# Refining a nanobody against a regulator of ribonuclease activity B domain

The target, a regulator of ribonuclease activity B domain-containing protein from Acidobacteriota: MAEKKTLEDIISGHEARNASLRRVFLEKKVDLTEPRKIECHFWTWSPKDAAQLAESLKGRGFEILTQHPAAAAGDPARWNLEAAVRQSIELTMRPEFTDELVRLADSHGGLYDGWGTSV

The starting nanobody, 123 residues long: QVQLQESGGGLVQAGGSLRLSCTASGRTSSIYRMGWFRQAPGKEREFVATVIWSLGLTDYADSVKGRFTISRDNAKNTVYLQMNSLKPEDTAVYYCAATRSLTGRTGEYADYWGQGTQVTVSS

Modelled complex:
Amino acid sequence: MAEKKTLEDIISGHEARNASLRRVFLEKKVDLTEPRKIECHFWTWSPKDAAQLAESLKGRGFEILTQHPAAAAGDPARWNLEAAVRQSIELTMRPEFTDELVRLADSHGGLYDGWGTSV
Amino acid sequence: QVQLQESGGGLVQAGGSLRLSCTASGRTSSIYRMGWFRQAPGKEREFVATVIWSLGLTDYADSVKGRFTISRDNAKNTVYLQMNSLKPEDTAVYYCAATRSLTGRTGEYADYWGQGTQVTVSS
């Protein structure tokens, strides 16, 4: 199996996507500093890894929203894990937050796949 | 509980055009991003295009930039993929996908998938 991306490449990708979104939020005058429900998305390839990552996220103050299979037809099995935290968009876009979640997910055999919020 | 239905696939000669549509139904207020993927026989599914629903921000795979355009019609809960200057290597099953992630890796993983529509480009 070829490993095509390092954790640093993954983190840099998240940072680039955050920067692009920040520009749009500023253009549309979205308040970046008010606390709001931030939903973070994760993938794993086993239910055991999903459960263990969920426990780690709870220990860090996240509320687990969903934990379920989410593979497309014909794909290898995978699980979606969604966890929420109340914080500003600004904090969510900080490199330190991204780095922590990317590495945490990786340590459980999973993948941090970004975040969403109602705007 | 979101259902996605694709349409608009078919057979077209190289250099031609097709427009794909995908209509979302069900609990659509939870969708932040929609997009298109494709899978040719014997190959992995690959990203084609995506749009952030509320913001209109788009992104494309390098292989289709300048030829394909994604757009949305919020009133119809529908996204479109306008495919121009089609090439035989564009032959694939095209899948609509939807996700609740604003910043995820460009649609590699999605929460909801359509059943796919075949596009065949003959030389």
């Amino acid at each position: 199996m070829a490993e095509k991306k390092t954790l640093e490449d993954i983190i840099s990708g998240h940072e680039a996507r955050n920067a692009s979104l920040r520009r749009v939020f500023l253009e549309k005058k979205v308040d970046l500093t008010e606390p709001r429900k931030i939903e973070c998305h994760f993938w794993t390839w086993s239910p055991k890894d999903a459960a263990q990552l969920a426990e780690s996220l709870k220990g860090r103050g996240f509320e687990i929203l969903t934990q379920h299979p989410a593979a497309a037809a014909g794909d290898p099995a995978r699980w979606n894990l969604e966890a929420a935290v109340r914080q500003s968009i600004e904090l969510t876009m900080r490199p330190e937050f991204t780095d922590e979640l990317v590495r945490l997910a990786d340590s459980h055999g999973g993948l941090y796949d970004g975040w969403g919020t109602s705007v | 509980q979101v259902q996605l239905q694709e349409s608009g696939g078919g057979l077209v000669q190289a250099g031609g055009s097709l427009r794909l549509s995908c209509t979302a139904s069900g609990r659509t207020s939870s969708i932040y991003r929609m997009g298109w993927f494709r899978q040719a026989p014997g190959k992995e599914r690959e990203f084609v295009a995506t749009v952030i629903w509320s913001l209109g921000l788009t992104d494309y795979a390098d292989s289709v930039k300048g030829r394909f355009t994604i757009s949305r019609d919020n009133a119809k809960n529908t996204v479109y993929l306008q495919m121009n200057s089609l090439k035989p290597e564009d032959t694939a099953v095209y899948y609509c996908a939807a996700t609740r992630s604003l910043t995820g890796r460009t649609g590699e993983y999605a929460d909801y998938w359509g059943q796919g529509t075949q596009v065949t480009v003959s030389s």

The site spans a helical patch of the target, including Arg17, Leu21, Val24 and Lys28, and strands carrying Glu39, His41, Glu82 and the stretch from Asp113 to Gly116. Numbering runs sequentially along each chain, not by an antibody scheme.

All structures and binding effects here are computed predictions, not measurements. Each step makes replacements in the template, the best design so far, and is judged against it.

## I52F, L55I and A110V

Which tag fits the variant with I52F, L55I and A110V: better, worse or tie?

Far worse, with no reliable binding mode predicted. In CDR2, the binder's Leu55 rests against target Val24 and Lys28, while its Ile52 only grazes target Leu21. Ala110 in CDR3 is also peripheral. All three stay hydrophobic, so shape may be the problem, but no replacement can be singled out.

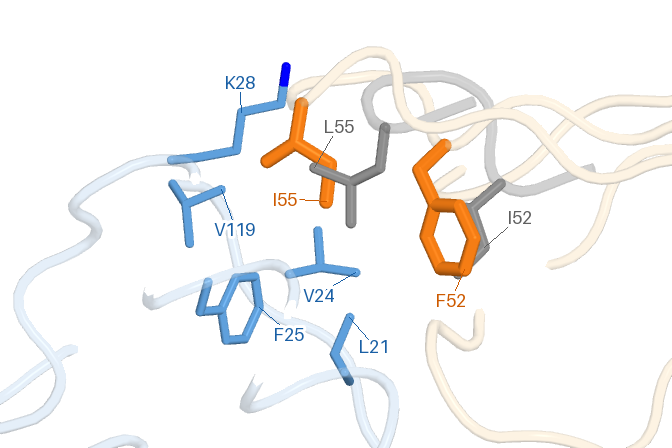
L55I and I52F near target Leu21, Val24, Phe25 and Lys28, with old side chains gray, new ones orange and target residues blue. These views use one predicted model apiece and draw its polar contacts as dashes; the text goes by what most predictions agree on, which may be fewer bonds.

## A110S

If A110S goes into the binder, is the complex more or less stable?

Less stable, by prediction. The binder's Ala110 brushes target Trp43, Ala70 and Arg78, and with serine its placement becomes uncertain. A hydroxyl may be unwelcome beside the aromatic ring, though such light contacts explain little.

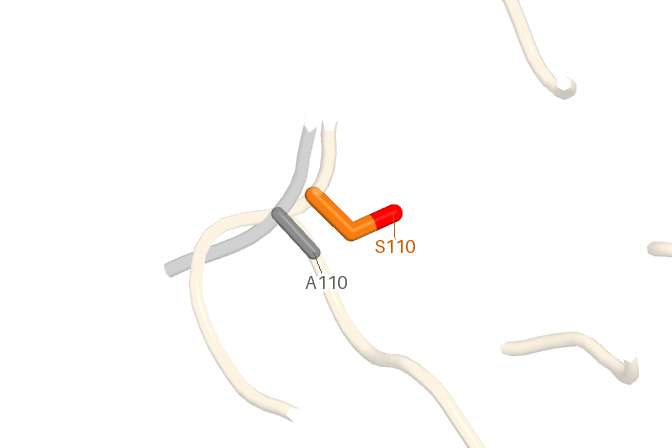
A110S, with no target residue near enough to be drawn.

## G104E

How does the G104E variant fare against the target, compared with the template?

It is predicted to fare far worse, and finds no convincing fit. Gly104 in CDR3 lies just within reach of target Arg17, Asp113 and Gly114. Glutamate may crowd this spot or be repelled by the aspartate.

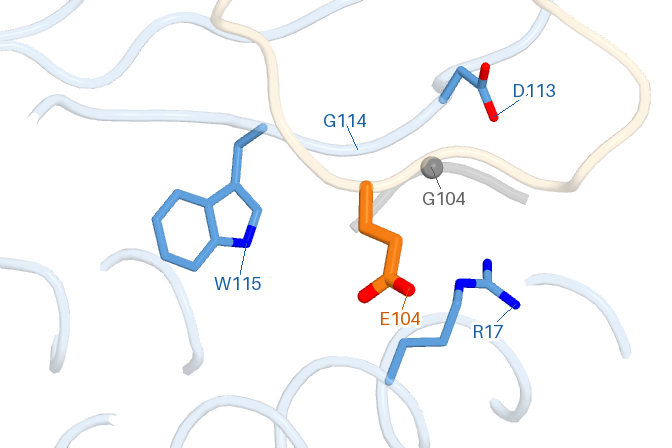
G104E laid onto the template's pose, beside target Arg17, Asp113, Gly114 and Trp115.

## L102A

Does L102A reduce the binder's affinity for the target?

Yes, predicted affinity falls sharply. Leu102 in CDR3 nestles against target Leu21 and Gly116, and its backbone hydrogen-bonds to that of target Trp115. Alanine could still make that bond, yet no dependable complex emerges, suggesting that the hydrophobic side chain anchors the loop.

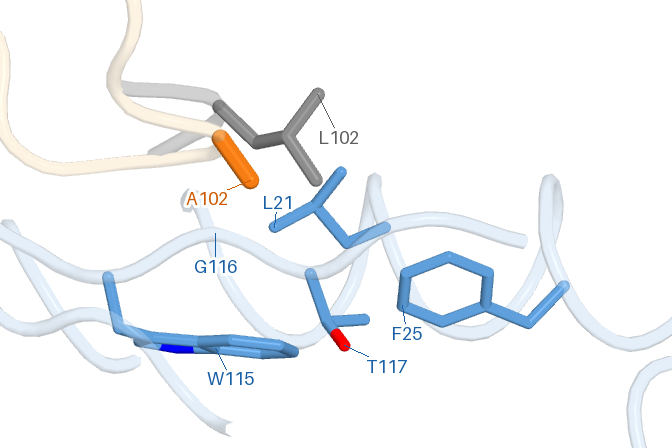
L102A beside target Leu21, Phe25, Trp115 and Gly116.

## S101N

Does S101N weaken the binder's hold on the target?

No, it strengthens predicted binding, and the variant becomes the template. Ser101 in CDR3 touches target His41 and hydrogen-bonds to the backbone of target Asp113. Asparagine keeps both contacts, meets target Gly114 and bonds to the backbone of target Trp115, probably because its amide can both donate and accept hydrogen bonds.

Elsewhere, binder Tyr32 gains contact with target Ser118, binder Arg45 loses its salt bridge to target Asp75, and binder Tyr109 leaves target Trp45 and Leu111.

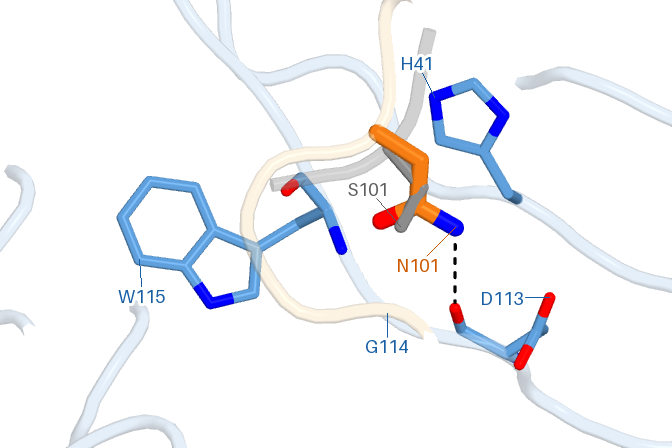
S101N among target His41, Asp113, Gly114 and Trp115.

## Y32Q, N101Q and Y109G

Is the combination of Y32Q, N101Q and Y109G better, worse or a tie?

Much worse, with no trustworthy complex predicted. Tyr32 in CDR1 hydrogen-bonds to target Glu39 and covers target Gly116 to Ser118, while Tyr109 in CDR3 leans on target Trp43 and Ala70. Both rings disappear, and the binder's amide at 101 moves out by one carbon. Any of these could be responsible.

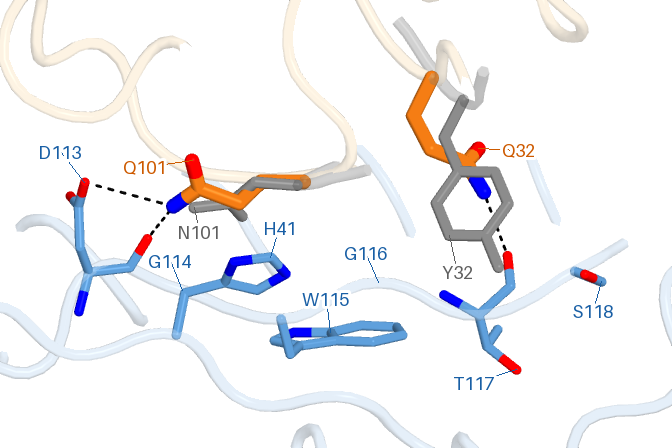
N101Q and Y32Q near target His41 and Asp113 through Ser118.

## S54R and L102A

With S54R and L102A in the binder, is the complex more or less stable?

Far less stable in the prediction, which cannot place the binder reliably. Ser54 in CDR2 only skims target Val119. Trimming binder Leu102 is already damaging alone and probably suffices here, so the arginine's own effect is unknown.

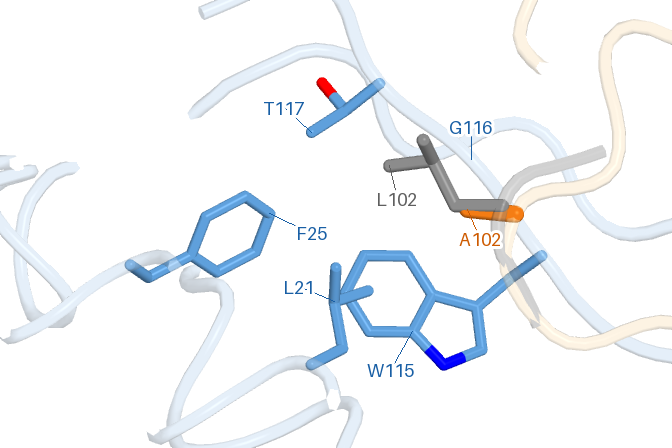
L102A facing target Leu21, Phe25, Trp115 and Gly116.

## G104P, R105S and E108R

How does the variant with G104P, R105S and E108R compare with the template?

It is predicted to fare better, and all three CDR3 replacements carry forward. Binder Pro104 makes a backbone hydrogen bond to target Arg17, which glycine hardly reaches. Binder Arg105 sits near the like charge of target Lys5; serine removes that pairing and bonds to target Asp113 through both backbone and hydroxyl.

Against this, binder Arg108 brings positive charge near target Arg78, and binder Thr103 loses a backbone-to-backbone bond with target Trp115 while settling against target Arg17. A stiffer loop and better polar pairing may explain the gain, but the credit cannot be divided.

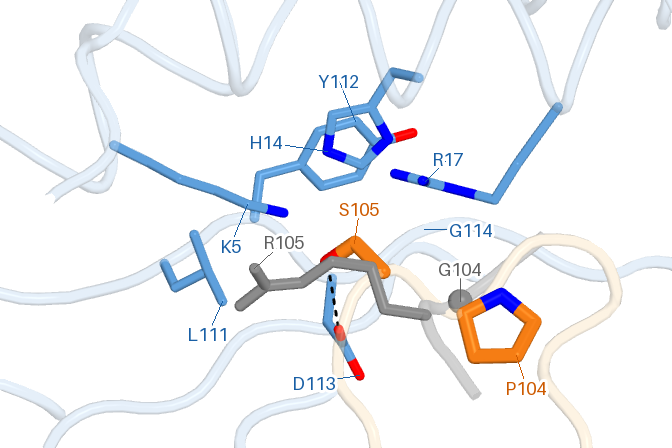
R105S and G104P near target Lys5, Arg17 and Asp113.

## L55V, N101L and T103S

Do L55V, N101L and T103S reduce affinity?

Yes, computed affinity drops steeply, and no clear binding mode remains. Valine shortens binder Leu55, which reaches target Val24, Phe25, Lys28 and Val119. Leucine cannot make the side-chain hydrogen bonds of binder Asn101, and serine strips a methyl from binder Thr103 beside target Arg17 and Trp115. Each is a plausible cost.

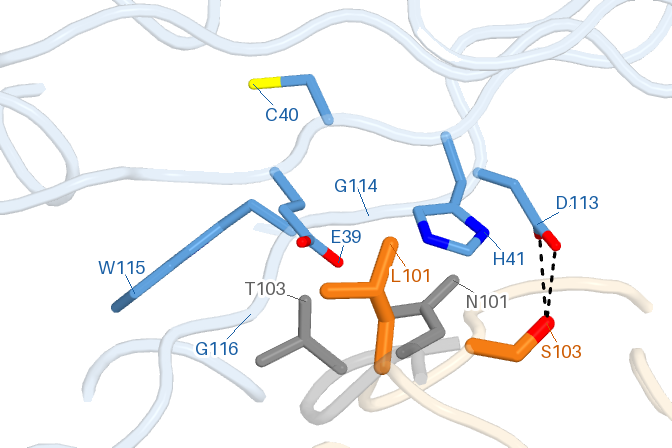
N101L and T103S near target His41 and Asp113 through Gly116.

## R100N and T103K

Do R100N and T103K weaken binding?

Yes, they greatly weaken predicted binding, leaving the binder's position unresolved. Arg100 in CDR3 forms salt bridges with target Glu39 and Glu82, which neutral asparagine cannot replace. Lysine at binder position 103 also puts a long, positive side chain where threonine meets target Arg17. Either could hurt.

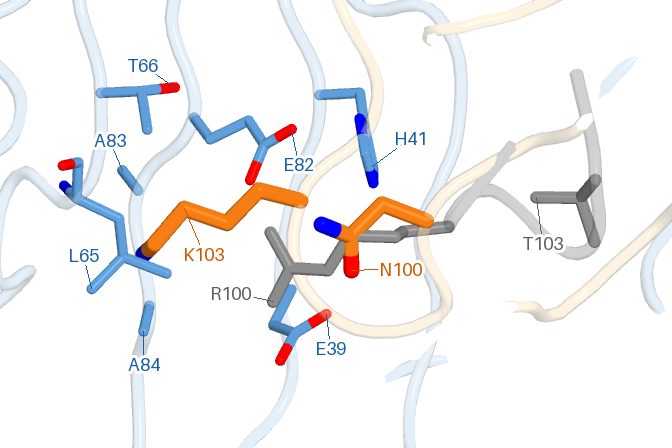
T103K and R100N laid onto the template's pose, with target Glu39, His41 and Glu82.

## I52M, R100H and T103K

Do I52M, R100H and T103K rate as better, worse or a tie?

Far worse, again without a credible predicted complex. Histidine is shorter than binder Arg100 and mostly uncharged, so it probably serves the target's two glutamates poorly. Its effect cannot be separated from the lysine's, or from that of methionine at the binder's peripheral position 52.

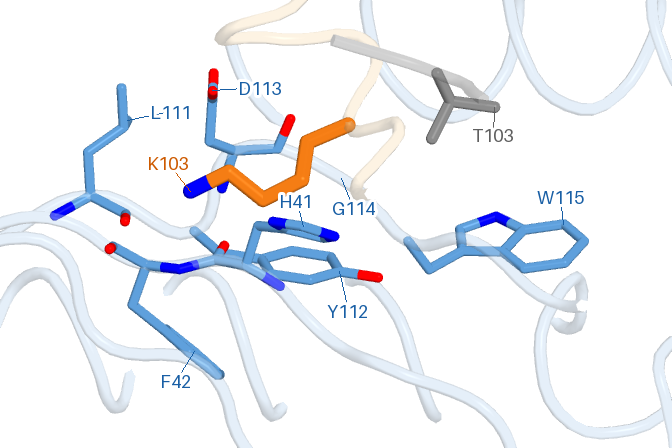
T103K overlaid on the template's pose, with target His41 and Leu111 through Trp115.

## I52T and S105N

Would I52T and S105N make the complex more or less stable?

Less stable, as modelled. Binder Asn105 still touches target Asp113 but loses the hydrogen bonds that serine makes, and binder Thr52 has no consistent partner. Binder Thr103 also stops nestling against target Arg17 and Trp115. New contacts with target Ala72, Arg78 and Asn80 apparently fail to offset this loosening of the loop's centre.

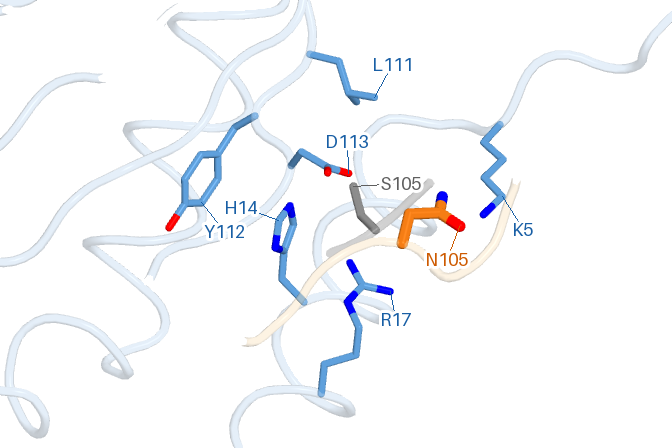
S105N near target Lys5, Arg17 and Asp113.

## L57S and D111E

How does the variant with L57S and D111E fare?

Better, by prediction, and it becomes the template. Ser57 in CDR2 touches target Val24 as leucine does, and Glu111 in CDR3 stays near the like charge of target Glu82, so the direct contacts do not explain the gain.

Shifts elsewhere may contribute: binder Leu55 trades target Val24 for Val30, binder Thr103 reaches target Leu21, and the binder's framework Trp113 meets target Ala72.

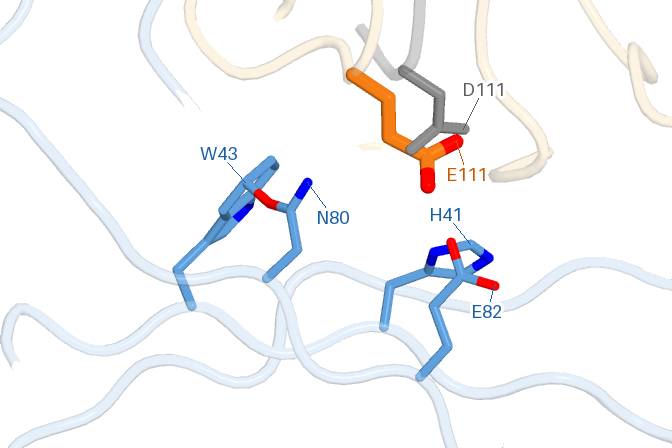
D111E near target His41, Trp43, Asn80 and Glu82.

## R100T

Does R100T reduce the binder's affinity?

Yes, predicted affinity decreases greatly, and no secure fit is found. This step isolates binder Arg100. Threonine has neither the reach nor the charge to bridge target Glu39 and Glu82, which suggests that those salt bridges are central.

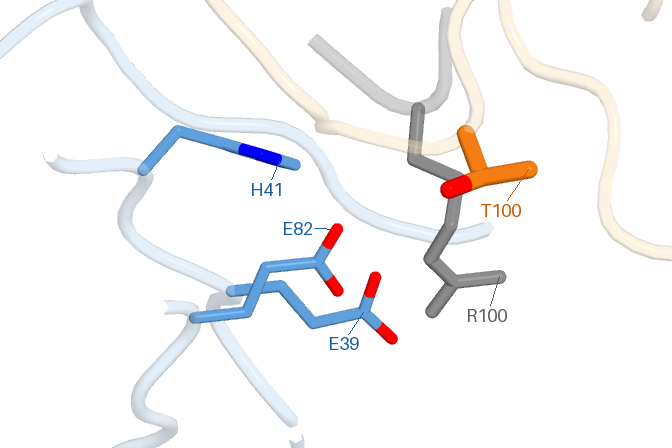
R100T laid onto the template's pose, with target Glu39, His41 and Glu82.

## S54I, L102F and A110S

Do S54I, L102F and A110S loosen the binder's grip?

Yes, modelled binding is far weaker, with no settled arrangement. The binder gains bulk at position 54, near target Val119, and at 102, against target Leu21. Its Ala110, now backbone-bonded to target Arg78, takes the serine that is unfavorable in the starting design. The costs may add up.

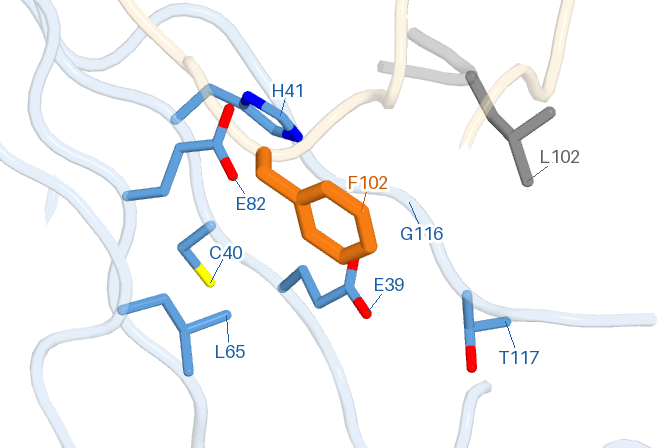
L102F overlaid on the template's pose, with target Glu39, His41, Glu82 and Gly116.

## L102F

Which tag suits L102F alone: better, worse or tie?

Worse, in the prediction. Binder Phe102 keeps leucine's contacts and also presses against target Phe25, Trp115, Thr117 and Val119. The contacts alone do not explain the loss; perhaps the rigid ring fits less comfortably. Touching more of the target need not improve a design.

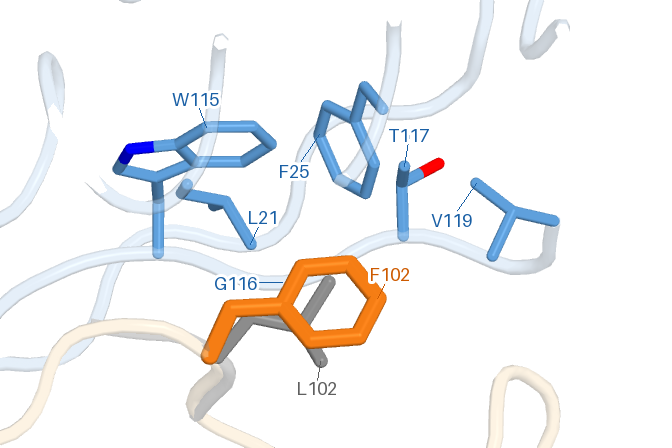
L102F among target Leu21, Phe25, Trp115 and Val119.

## R100S

If R100S goes in, is the complex more or less stable?

Much less stable by prediction, with no reliable docking. Like threonine, serine at binder position 100 leaves target Glu39 and Glu82 without their positive partner, and a small hydroxyl seems no substitute.

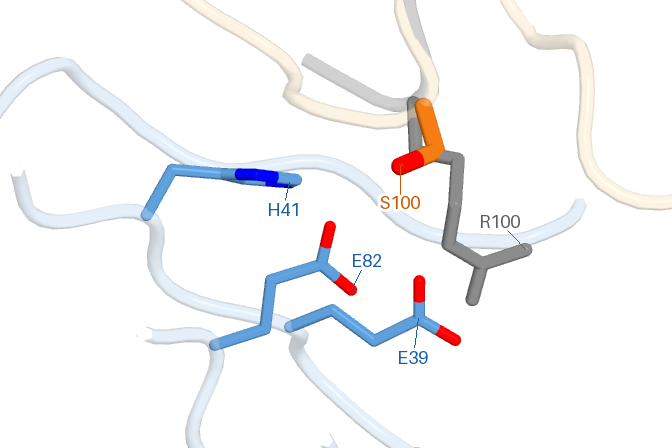
R100S laid onto the template's pose, beside target Glu39, His41 and Glu82.

## I52F, S54I and T103S

How does the variant with I52F, S54I and T103S fare against the template?

It is predicted to fare far worse. Binder Ser103 keeps the backbone bond to target Arg17 but loses threonine's packing and its bond to target Trp115. Binder Phe52 finds no lasting contact, while binder Ile54 reaches target Phe25 and Lys28. Target Glu39 also exchanges binder Tyr32 for a salt bridge with binder Arg27. The losses at 103 are a plausible cause, though not an isolated one.

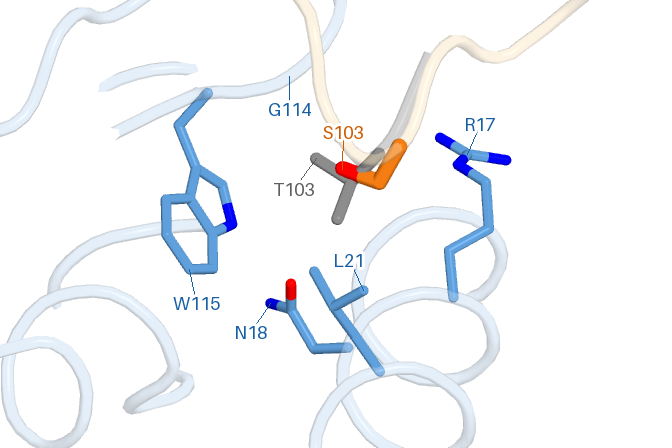
T103S near target Arg17, Asn18, Leu21 and Trp115.

## The resulting design

The best design carries L57S, S101N, G104P, R105S, E108R and D111E. It is predicted to bind far better than the start, with a confidently modelled interface.

Its sequence: QVQLQESGGGLVQAGGSLRLSCTASGRTSSIYRMGWFRQAPGKEREFVATVIWSLGSTDYADSVKGRFTISRDNAKNTVYLQMNSLKPEDTAVYYCAATRNLTPSTGRYAEYWGQGTQVTVSS

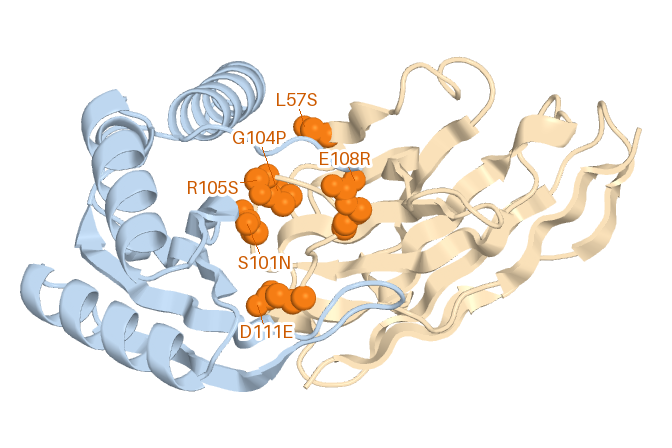
The whole final complex, with the target pale blue, the binder pale orange and side chains that differ from the start as orange spheres.

## What does this target want from a binder?

The predictions favor a CDR3 fitted closely along target Asp113 to Gly116. On the binder, that means a long, positive arginine at 100 for target Glu39 and Glu82, a short amide at 101 for the target's backbone, and a medium-sized aliphatic leucine at 102 against target Leu21. Combined replacements give less direct support to threonine at 103, proline at 104 and a small hydroxyl at 105. Around this core, the binder's aromatic Tyr32 and hydrophobic Leu55 supply packing, though neither is tested alone.

The predictions disfavor removing the binder's charge at 100, shrinking 102 to alanine or enlarging it to phenylalanine, and placing glutamate at 104 or serine at 110.